Scientist: The target is a superfamily II DNA helicase from Mycobacteriales: MADGPVYVVDRVVTRPGRAKDFIDCYLSEYAPGARERGMSLRAILVSPPIWFTDQTNTVTITWTLPDARAWWEMTWKGRPDASVGQWWDGVAALICTRSRSVAAAPEDVDGLCDV

The starting binder is an antibody Fv: VH: QITLKESGPTLVKPTQTLTLTCTFSGFVVRNMLIIVSWIRQPPGKALEWLASINSFDMKLNNPSLKSRLTVTKDTSKNQVVLTMTNMDPVDTATYYCARTFVITPEIWKMDIWGQGTLVTVSS VL: DIQMTQSPSSLSTSVGDRVTITCRASQDIYGYLAWYQQKPGKAPKLLIYAADTLQSGVASRFSGSGSGTDFTFTISSLQPEDVATYFCQQDFSNALTFGQGTKLEIK

Predicted starting complex, target first:
């Protein structure tokens, strides 16, 4: 059974008024390295869809990888890469909280458990 | 209900090849989010990581031992196998297999260990 | 290769005491650190992962903190069953490394 795509989802709660700044840094500074590790940017969403000046926004970024093997190749390159951690430290002043998840479409889940 | 069990010889002679098998019960080794690792502990000493294998046969070996180590997976038997060549008395240790589960890309946990098997290397 | 240095190497204290063990990494490992308990003749048992997250089924008297290079493991009130050796372990690098351990005893 062929593997479907795997998704990496960043959820970032930005500090009040800082969502644009975060997105600019993310796209100009983080995204190039992520693409070199094999990730393809699928979407960036801002919630609520208002550029607050004095409240937080949630920025959701979705990346794709073509399959689970590509996800492991990306993961084993990125996890020990000190420059990735240094980048997140450098933008810590822009964010309240962040998390990253790995995901798949429901129809692909059984195949990933079977790999 | 998830367990790992190491099996193989408990006594080997110097220069012989050691083969150890880790058998999973209650979970499949072929799951995308699983790493299986071999770790050893010489009597009275610290734990030493030997090798890891993921569900895609991607492998990592301890660089100080990499020429001696082979790790393979038999998905049909839910087993991971370690082979270590040219055994020496200093390799006497308890050998463990352990499972790492990837909760998120950034959060991993090595939460399930086998009971270990003592391997003595003596002439 | 990332070296993990634990301190103290051994500790003797009384039931009910607060126990603190530290672990220092030779480089920044962010929060990629775990703590294990090992009793004689037994496999290690995971207590804490991701520096501060308590493993399911582990007593709440155990806790972890720290990030970067300096990490702390705490037992808030020592119990008799806590006599064991405790290890830290980094999983930032692909080459996993463990601390040399802290042997904890009851006076």
């Amino acid at each position: 059974m062929a593997d479907g795509p795997v998704y990496v989802v960043d959820r970032v709660v930005t500090r009040p008024g800082r969502a644009k700044d975060f997105i600019d840094c993310y796209l100009s500074e983080y995204a190039p390295g992520a693409r070199e590790r094999g990730m393809s940017l699928r979407a960036i969403l801002v919630s609520p869809p208002i550029w607050f000046t004095d409240q937080t926004n949630t920025v959701t970024i979705t990346w794709t990888l073509p399959d689970a093997r590509a996800w492991w190749e990306m993961t084993w390159k990125g996890r020990p890469d000190a420059s990735v951690g240094q980048w997140w430290d450098g933008v810590a002043a822009l964010i309240c909280t962040r998390s990253r998840s790995v995901a798949a479409a429901p129809e692909d889940v059984d195949g990933l458990c079977d790999v | 209900q998830i367990t790992l069990k190491e099996s193989g010889p408990t006594l080997v002679k110097p220069t012989q090849t050691l083969t150890l098998t880790c058998t999973f019960s209650g979970f499949v080794v072929r799951n995308m989010l699983i790493i299986v690792s071999w770790i050893r502990q010489p009597p009275g000493k610290a734990l030493e990581w030997l090798a890891s294998i993921n569900s895609f046969d991607m492998k990592l070996n301890n660089p100080s031992l990499k020429s001696r180590l082979t790790v393979t997976k038999d998905t049909s038997k839910n087993q991971v196998v370690l082979t270590m060549t040219n055994m020496d008395p200093v390799d006497t240790a308890t050998y463990y297999c352990a499972r790492t589960f990837v909760i998120t890309p950034e959060i991993w946990k090595m939460d399930i260990w086998g009971q270990g098997t003592l391997v003595t290397v003596s002439s | 290769d990332i070296q993990m240095t634990q301190s103290p190497s051994s500790l003797s204290t009384s039931v009910g005491d607060r126990v603190t063990i530290t672990c220092r990494a030779s480089q920044d490992i962010y929060g990629y650190l775990a703590w294990y308990q090992q009793k004689p003749g037994k496999a290690p048992k995971l207590l804490i992962y991701a520096a501060d997250t308590l493993q399911s089924g582990v007593a709440s008297r155990f806790s972890g903190s720290g990030s970067g290079t300096d990490f702390t493991f705490t037992i808030s009130s020592l119990q008799p069953e806590d006599v064991a050796t405790y290890f830290c372990q980094q999983d930032f690098s692909n080459a996993l490394t463990f601390g040399q351990g802290t042997k904890l005893e009851i006076k």

How does it sit on the target?

Colleague: All structures and binding effects here are computed predictions, with no laboratory measurement behind them. Binder residues carry HC for the heavy chain or LC for the light, numbered sequentially along each; unprefixed residues are the target's.

The heavy chain's loops cover a helical stretch containing W71, W72, T75 and W76. HC M32 lies among V6, A68, W71 and L112, while HC R30 forms a salt bridge with D114. Both chains meet at R79, which pairs with LC D91.

Scientist: Call the best design so far the template. HC W108, in CDR-H3, rests against W72, T75 and R79. What does HC W108M do?

Colleague: Predicted binding is about the same, so the template stays. Methionine keeps only the R79 contact, but others appear, including LC N94 against W76. These may offset the loss of the large ring.

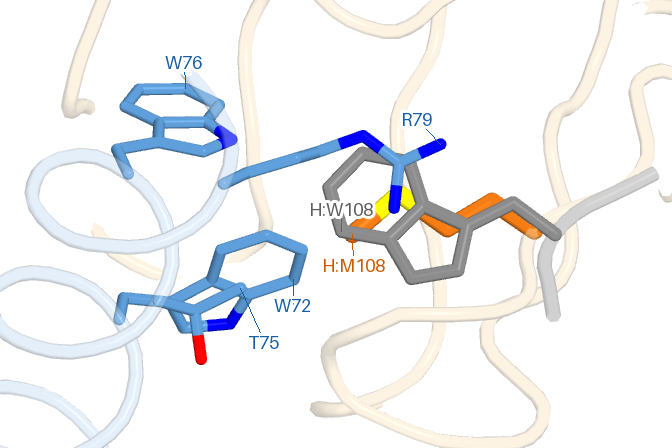
HC W108M is shown with the old side chain gray, the new one orange, and target W72, T75, W76 and R79 blue. Dashes in these pictures mark polar contacts in a single prediction; only those that persist from model to model count as bonds in the text.

Scientist: HC I35, in CDR-H1, touches W72. How does HC I35F fare?

Colleague: It is expected to hurt badly. The variant has no reliable modelled placement, so its contacts cannot tell us why. A phenyl ring may simply be too bulky here.

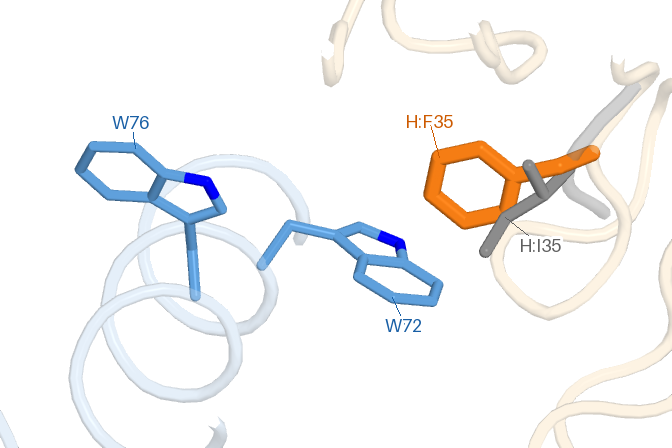
HC I35F is shown beside target W72 and W76.

Scientist: Nearby, HC L33 only grazes the target's W71 and V102. What about HC L33A?

Colleague: That variant is predicted to bind more weakly. Alanine just brushes W72, and such marginal contacts explain little. Perhaps leucine supports the shape of the loop.

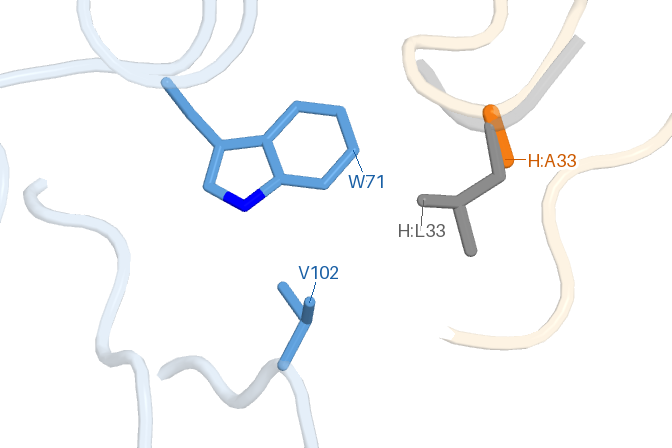
HC L33A is shown with target W71 and V102.

Scientist: HC L60, in CDR-H2, leans on W76. What happens with HC L60E?

Colleague: No real difference is expected, and leucine stays. Glutamate still lies against W76, which gains a hydrogen bond from LC N94. Glutamate's methylene groups may stand in for leucine's nonpolar surface.

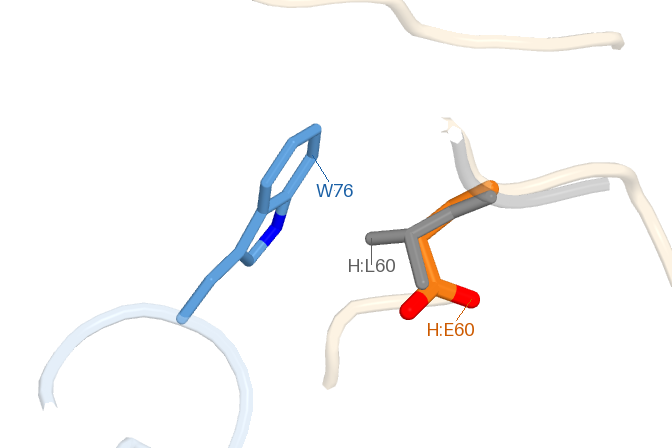
HC L60E is shown next to target W76.

Scientist: HC M32 contacts V6, A68, W71 and L112, and its backbone hydrogen-bonds to W72 and L112. And HC M32Y?

Colleague: The change is expected to hurt. Tyrosine reaches the target's V102 but loses V6 and the backbone bond to L112. A flexible methionine probably fits this hydrophobic patch better than a rigid ring.

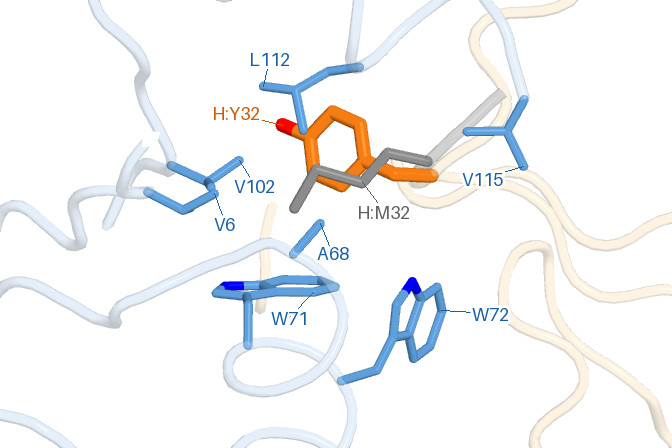
HC M32Y is shown among target V6, A68, W71, W72, V102, L112 and V115.

Scientist: In CDR-H3, HC P105 meets W71, R100 and S101, with a backbone hydrogen bond to R79. What does HC P105D do?

Colleague: This variant is predicted to bind more tightly and becomes the template. Aspartate keeps the R79 bond, settles against M74 and T75, and forms a salt bridge with R100. Giving that arginine a negative partner is the likely benefit.

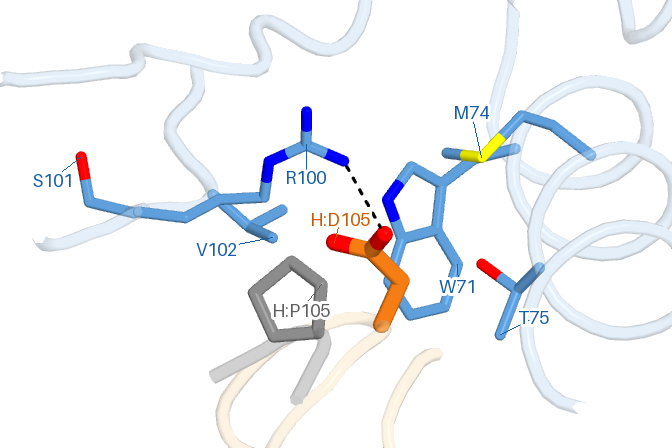
HC P105D is shown with target W71, M74, T75, R100, S101 and V102.

Scientist: HC I103 makes only glancing contact with the target's V102. How about HC I103M?

Colleague: Modelled binding holds level, so isoleucine is retained. Methionine is just as peripheral, which suggests that neither side chain contributes much directly.

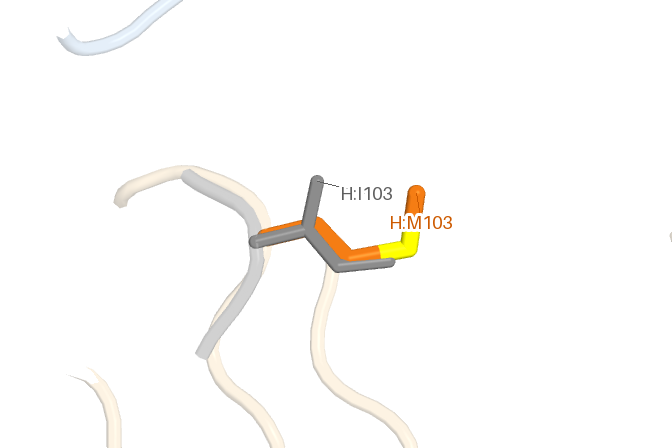
HC I103M is shown with no target residue near enough to draw.

Scientist: HC F56 lies against A68, R69, W72 and V115, while HC K59 skims W76. What comes of HC F56E/K59Y?

Colleague: The pair is expected to be neutral and is not kept. Glutamate loses V115 but holds the other three, with a backbone hydrogen bond to R69; tyrosine hardly reaches W76. A new hydrogen bond from HC S55 to W72 may compensate for the lost ring, though the two changes cannot be judged separately.

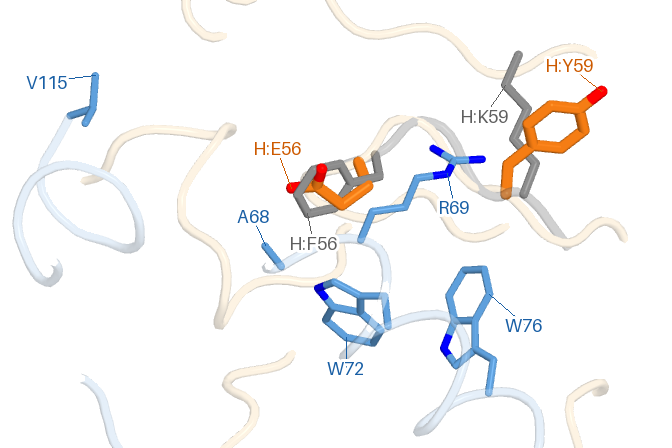
HC F56E/K59Y is shown with target A68, R69, W72, W76 and V115.

Scientist: HC I107 has only a faint contact with R79. What if we take HC I107V?

Colleague: Predicted binding is essentially unchanged, and the template stands. Valine meets R79 just as faintly, so the extra carbon of isoleucine seems to matter little.

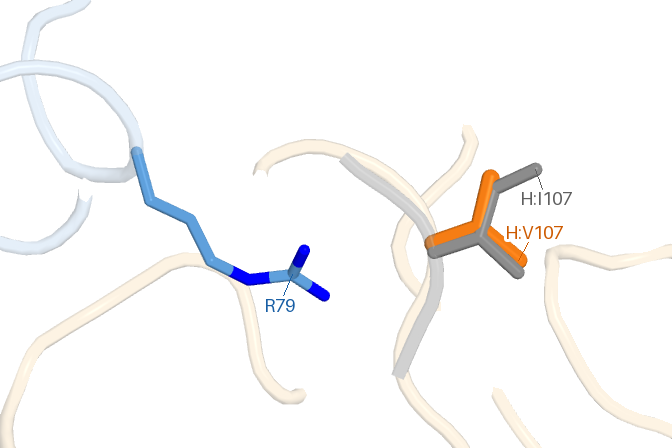
HC I107V is shown near target R79.

Scientist: HC V29 has no consistent target contact, and in this template HC W108 touches T75, W76 and R79. What about HC V29L/W108F?

Colleague: Together they are expected to help, and both enter the template. Phenylalanine sits against W72, T75 and R79. Leucine still makes no lasting contact, but its neighbour HC V28 now meets D114 and V115. The smaller ring may fit the helix better, or leucine may reposition CDR-H1; neither change can take the credit alone.

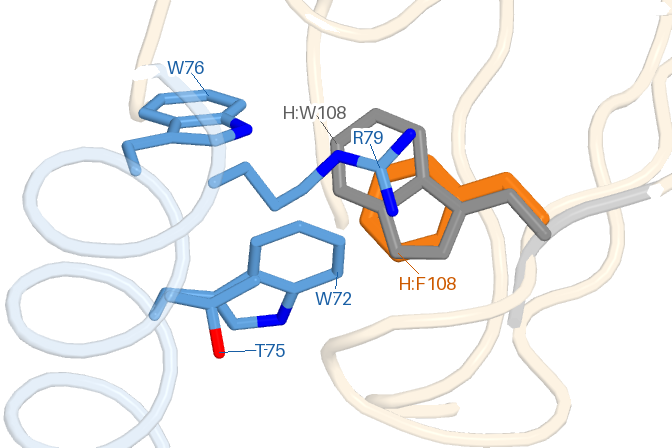
HC W108F is shown with target W72, T75, W76 and R79.

Scientist: HC D105 now touches W71, M74 and T75, bonds to R79 through its backbone, and pairs with R100. What does restoring proline, HC D105P, do here?

Colleague: The variant is predicted to bind far more weakly. Proline contacts W71, T75 and R100 and keeps the R79 bond, but M74 and the salt bridge are lost. HC E106 switches its own salt bridge from R98 to R100, apparently a poor substitute for having an acid at each arginine.

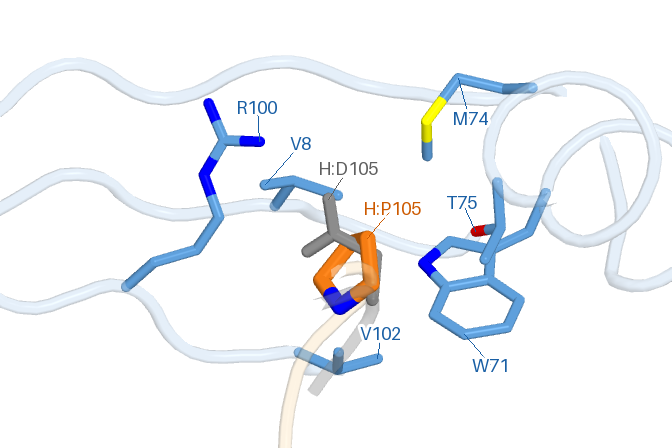
HC D105P is shown among target V8, W71, M74, T75, R100 and V102.

Scientist: HC V28 rests on D114 and V115. How does HC V28S compare?

Colleague: It comes out about even in the predictions, so valine remains. Serine has no stable contact, while HC F56 gains R69 and HC F108 gains W76. Valine's contacts at the target's chain end may be worth little, or those gains may balance them.

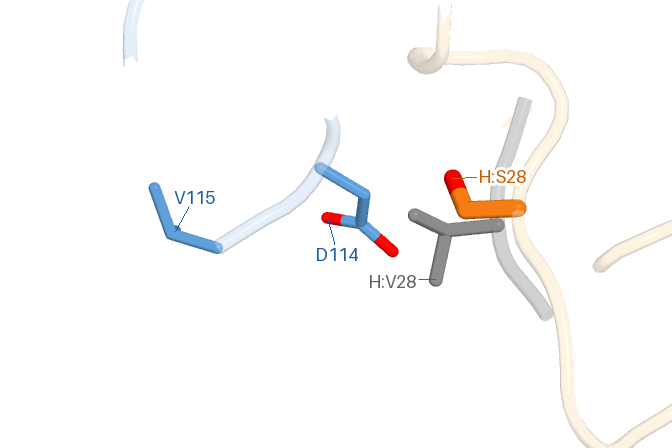
HC V28S is shown beside target D114 and V115.

Scientist: Return to HC D105, set against W71, M74 and T75 and paired with R100. What about HC D105N?

Colleague: That is expected to hurt. Asparagine keeps those three neighbours but offers R100 a hydrogen bond in place of the salt bridge, and the backbone bond to R79 goes. Since the two side chains are nearly the same shape, the negative charge is probably what matters.

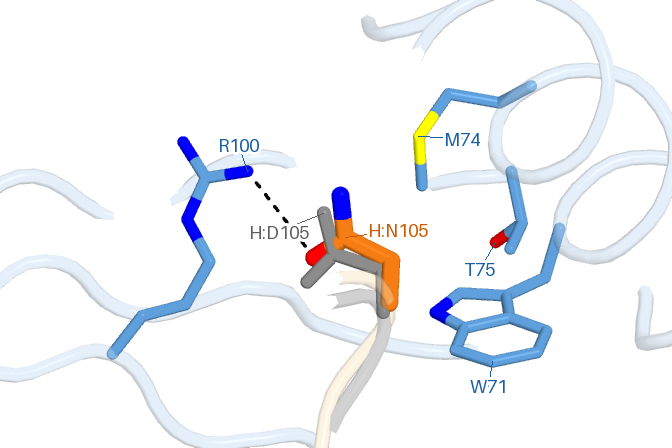
HC D105N is shown with target W71, M74, T75 and R100.

Scientist: LC L96, in CDR-L3, makes no regular contact with the target. What does LC L96W do?

Colleague: It is predicted to bind more tightly, and the template takes it. Tryptophan itself only brushes W76, but HC I35 and HC F108 both gain contact with that residue, while LC N94 stops packing against it. The effect may be indirect, with the large ring arranging the heavy chain's side chains around W76.

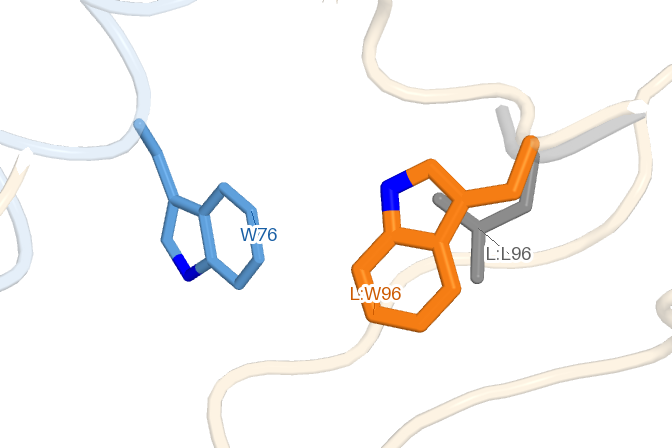
LC L96W is shown near target W76.

Scientist: HC I35 now touches both W72 and W76. How does HC I35F do in this setting?

Colleague: Again it is expected to hurt greatly. Phenylalanine keeps W72 but loses W76, and HC N54 and HC F56 both come away from W72. This fits the idea that the ring crowds a space suited to isoleucine.

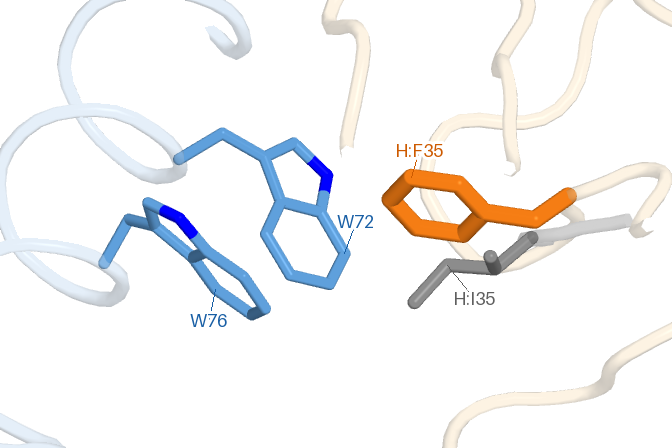
HC I35F is shown with target W72 and W76.

Scientist: HC F108 spans W72, T75, W76 and R79. What is the outlook for HC F108E?

Colleague: The variant is predicted to bind more weakly. Glutamate forms a salt bridge with R79, but LC D91 loses its own, and the ring's packing disappears. It seems to trade one charge pair for another while giving up nonpolar cover on the helix.

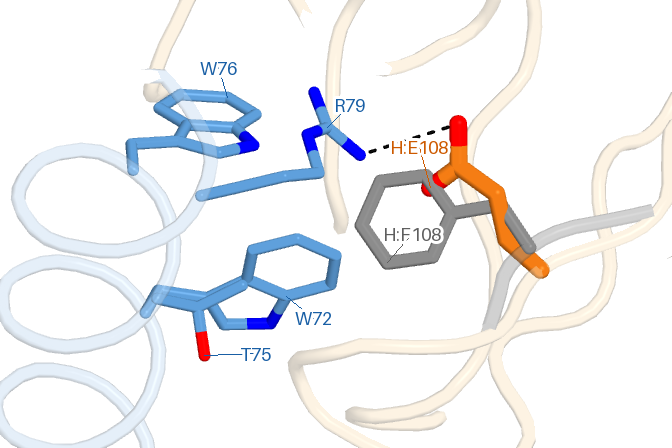
HC F108E is shown beside target W72, T75, W76 and R79.

Scientist: And HC F108R, replacing the same ring against W72, T75, W76 and R79?

Colleague: It too is expected to hurt. Arginine touches only R79, putting two positive charges close together, and HC I35 loses W76. Methionine also touched only R79 yet was tolerated in an earlier template, so lost contacts may not be the whole reason. Charge of either sign probably suits this spot poorly.

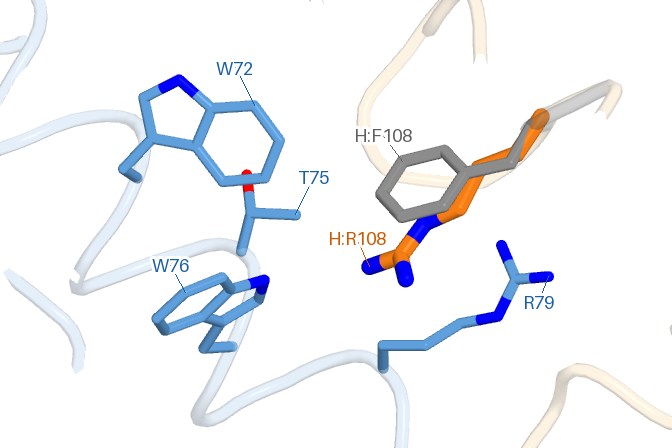
HC F108R is shown among target W72, T75, W76 and R79.

Scientist: Which design comes out best overall?

Colleague: The one carrying HC V29L/P105D/W108F and LC L96W. It is predicted to bind far more tightly than the start, with a confidently modelled interface: VH: QITLKESGPTLVKPTQTLTLTCTFSGFVLRNMLIIVSWIRQPPGKALEWLASINSFDMKLNNPSLKSRLTVTKDTSKNQVVLTMTNMDPVDTATYYCARTFVITDEIFKMDIWGQGTLVTVSS VL: DIQMTQSPSSLSTSVGDRVTITCRASQDIYGYLAWYQQKPGKAPKLLIYAADTLQSGVASRFSGSGSGTDFTFTISSLQPEDVATYFCQQDFSNAWTFGQGTKLEIK

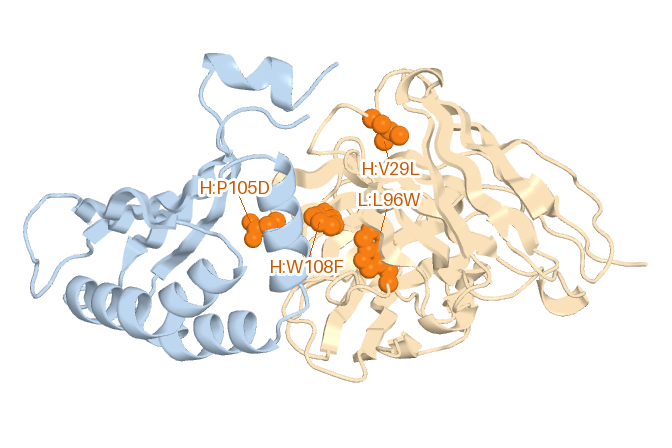
The whole final complex is shown with the target pale blue, the binder pale orange, and HC V29L/P105D/W108F and LC L96W as orange spheres.

Scientist: So what does this target want from a binder?

Colleague: The predictions favor nonpolar side chains fitted around W71, W72 and W76, with acids facing the nearby arginines. The clearest preference is aspartate at HC 105, paired with R100; HC E106 and LC D91 pair with R98 and R79, though neither is varied. Along the helix, they favor flexible methionine at HC 32, isoleucine at HC 35 and an uncharged hydrophobic residue at HC 108, with phenylalanine favored in combination with HC L29. Leucine at HC 33 and tryptophan at LC 96 are preferred despite little direct contact, while HC 28, 60, 103 and 107 tolerate the changes considered. Avoid tyrosine at HC 32, alanine at HC 33, phenylalanine at HC 35, losing the negative charge at HC 105, and either charge at HC 108.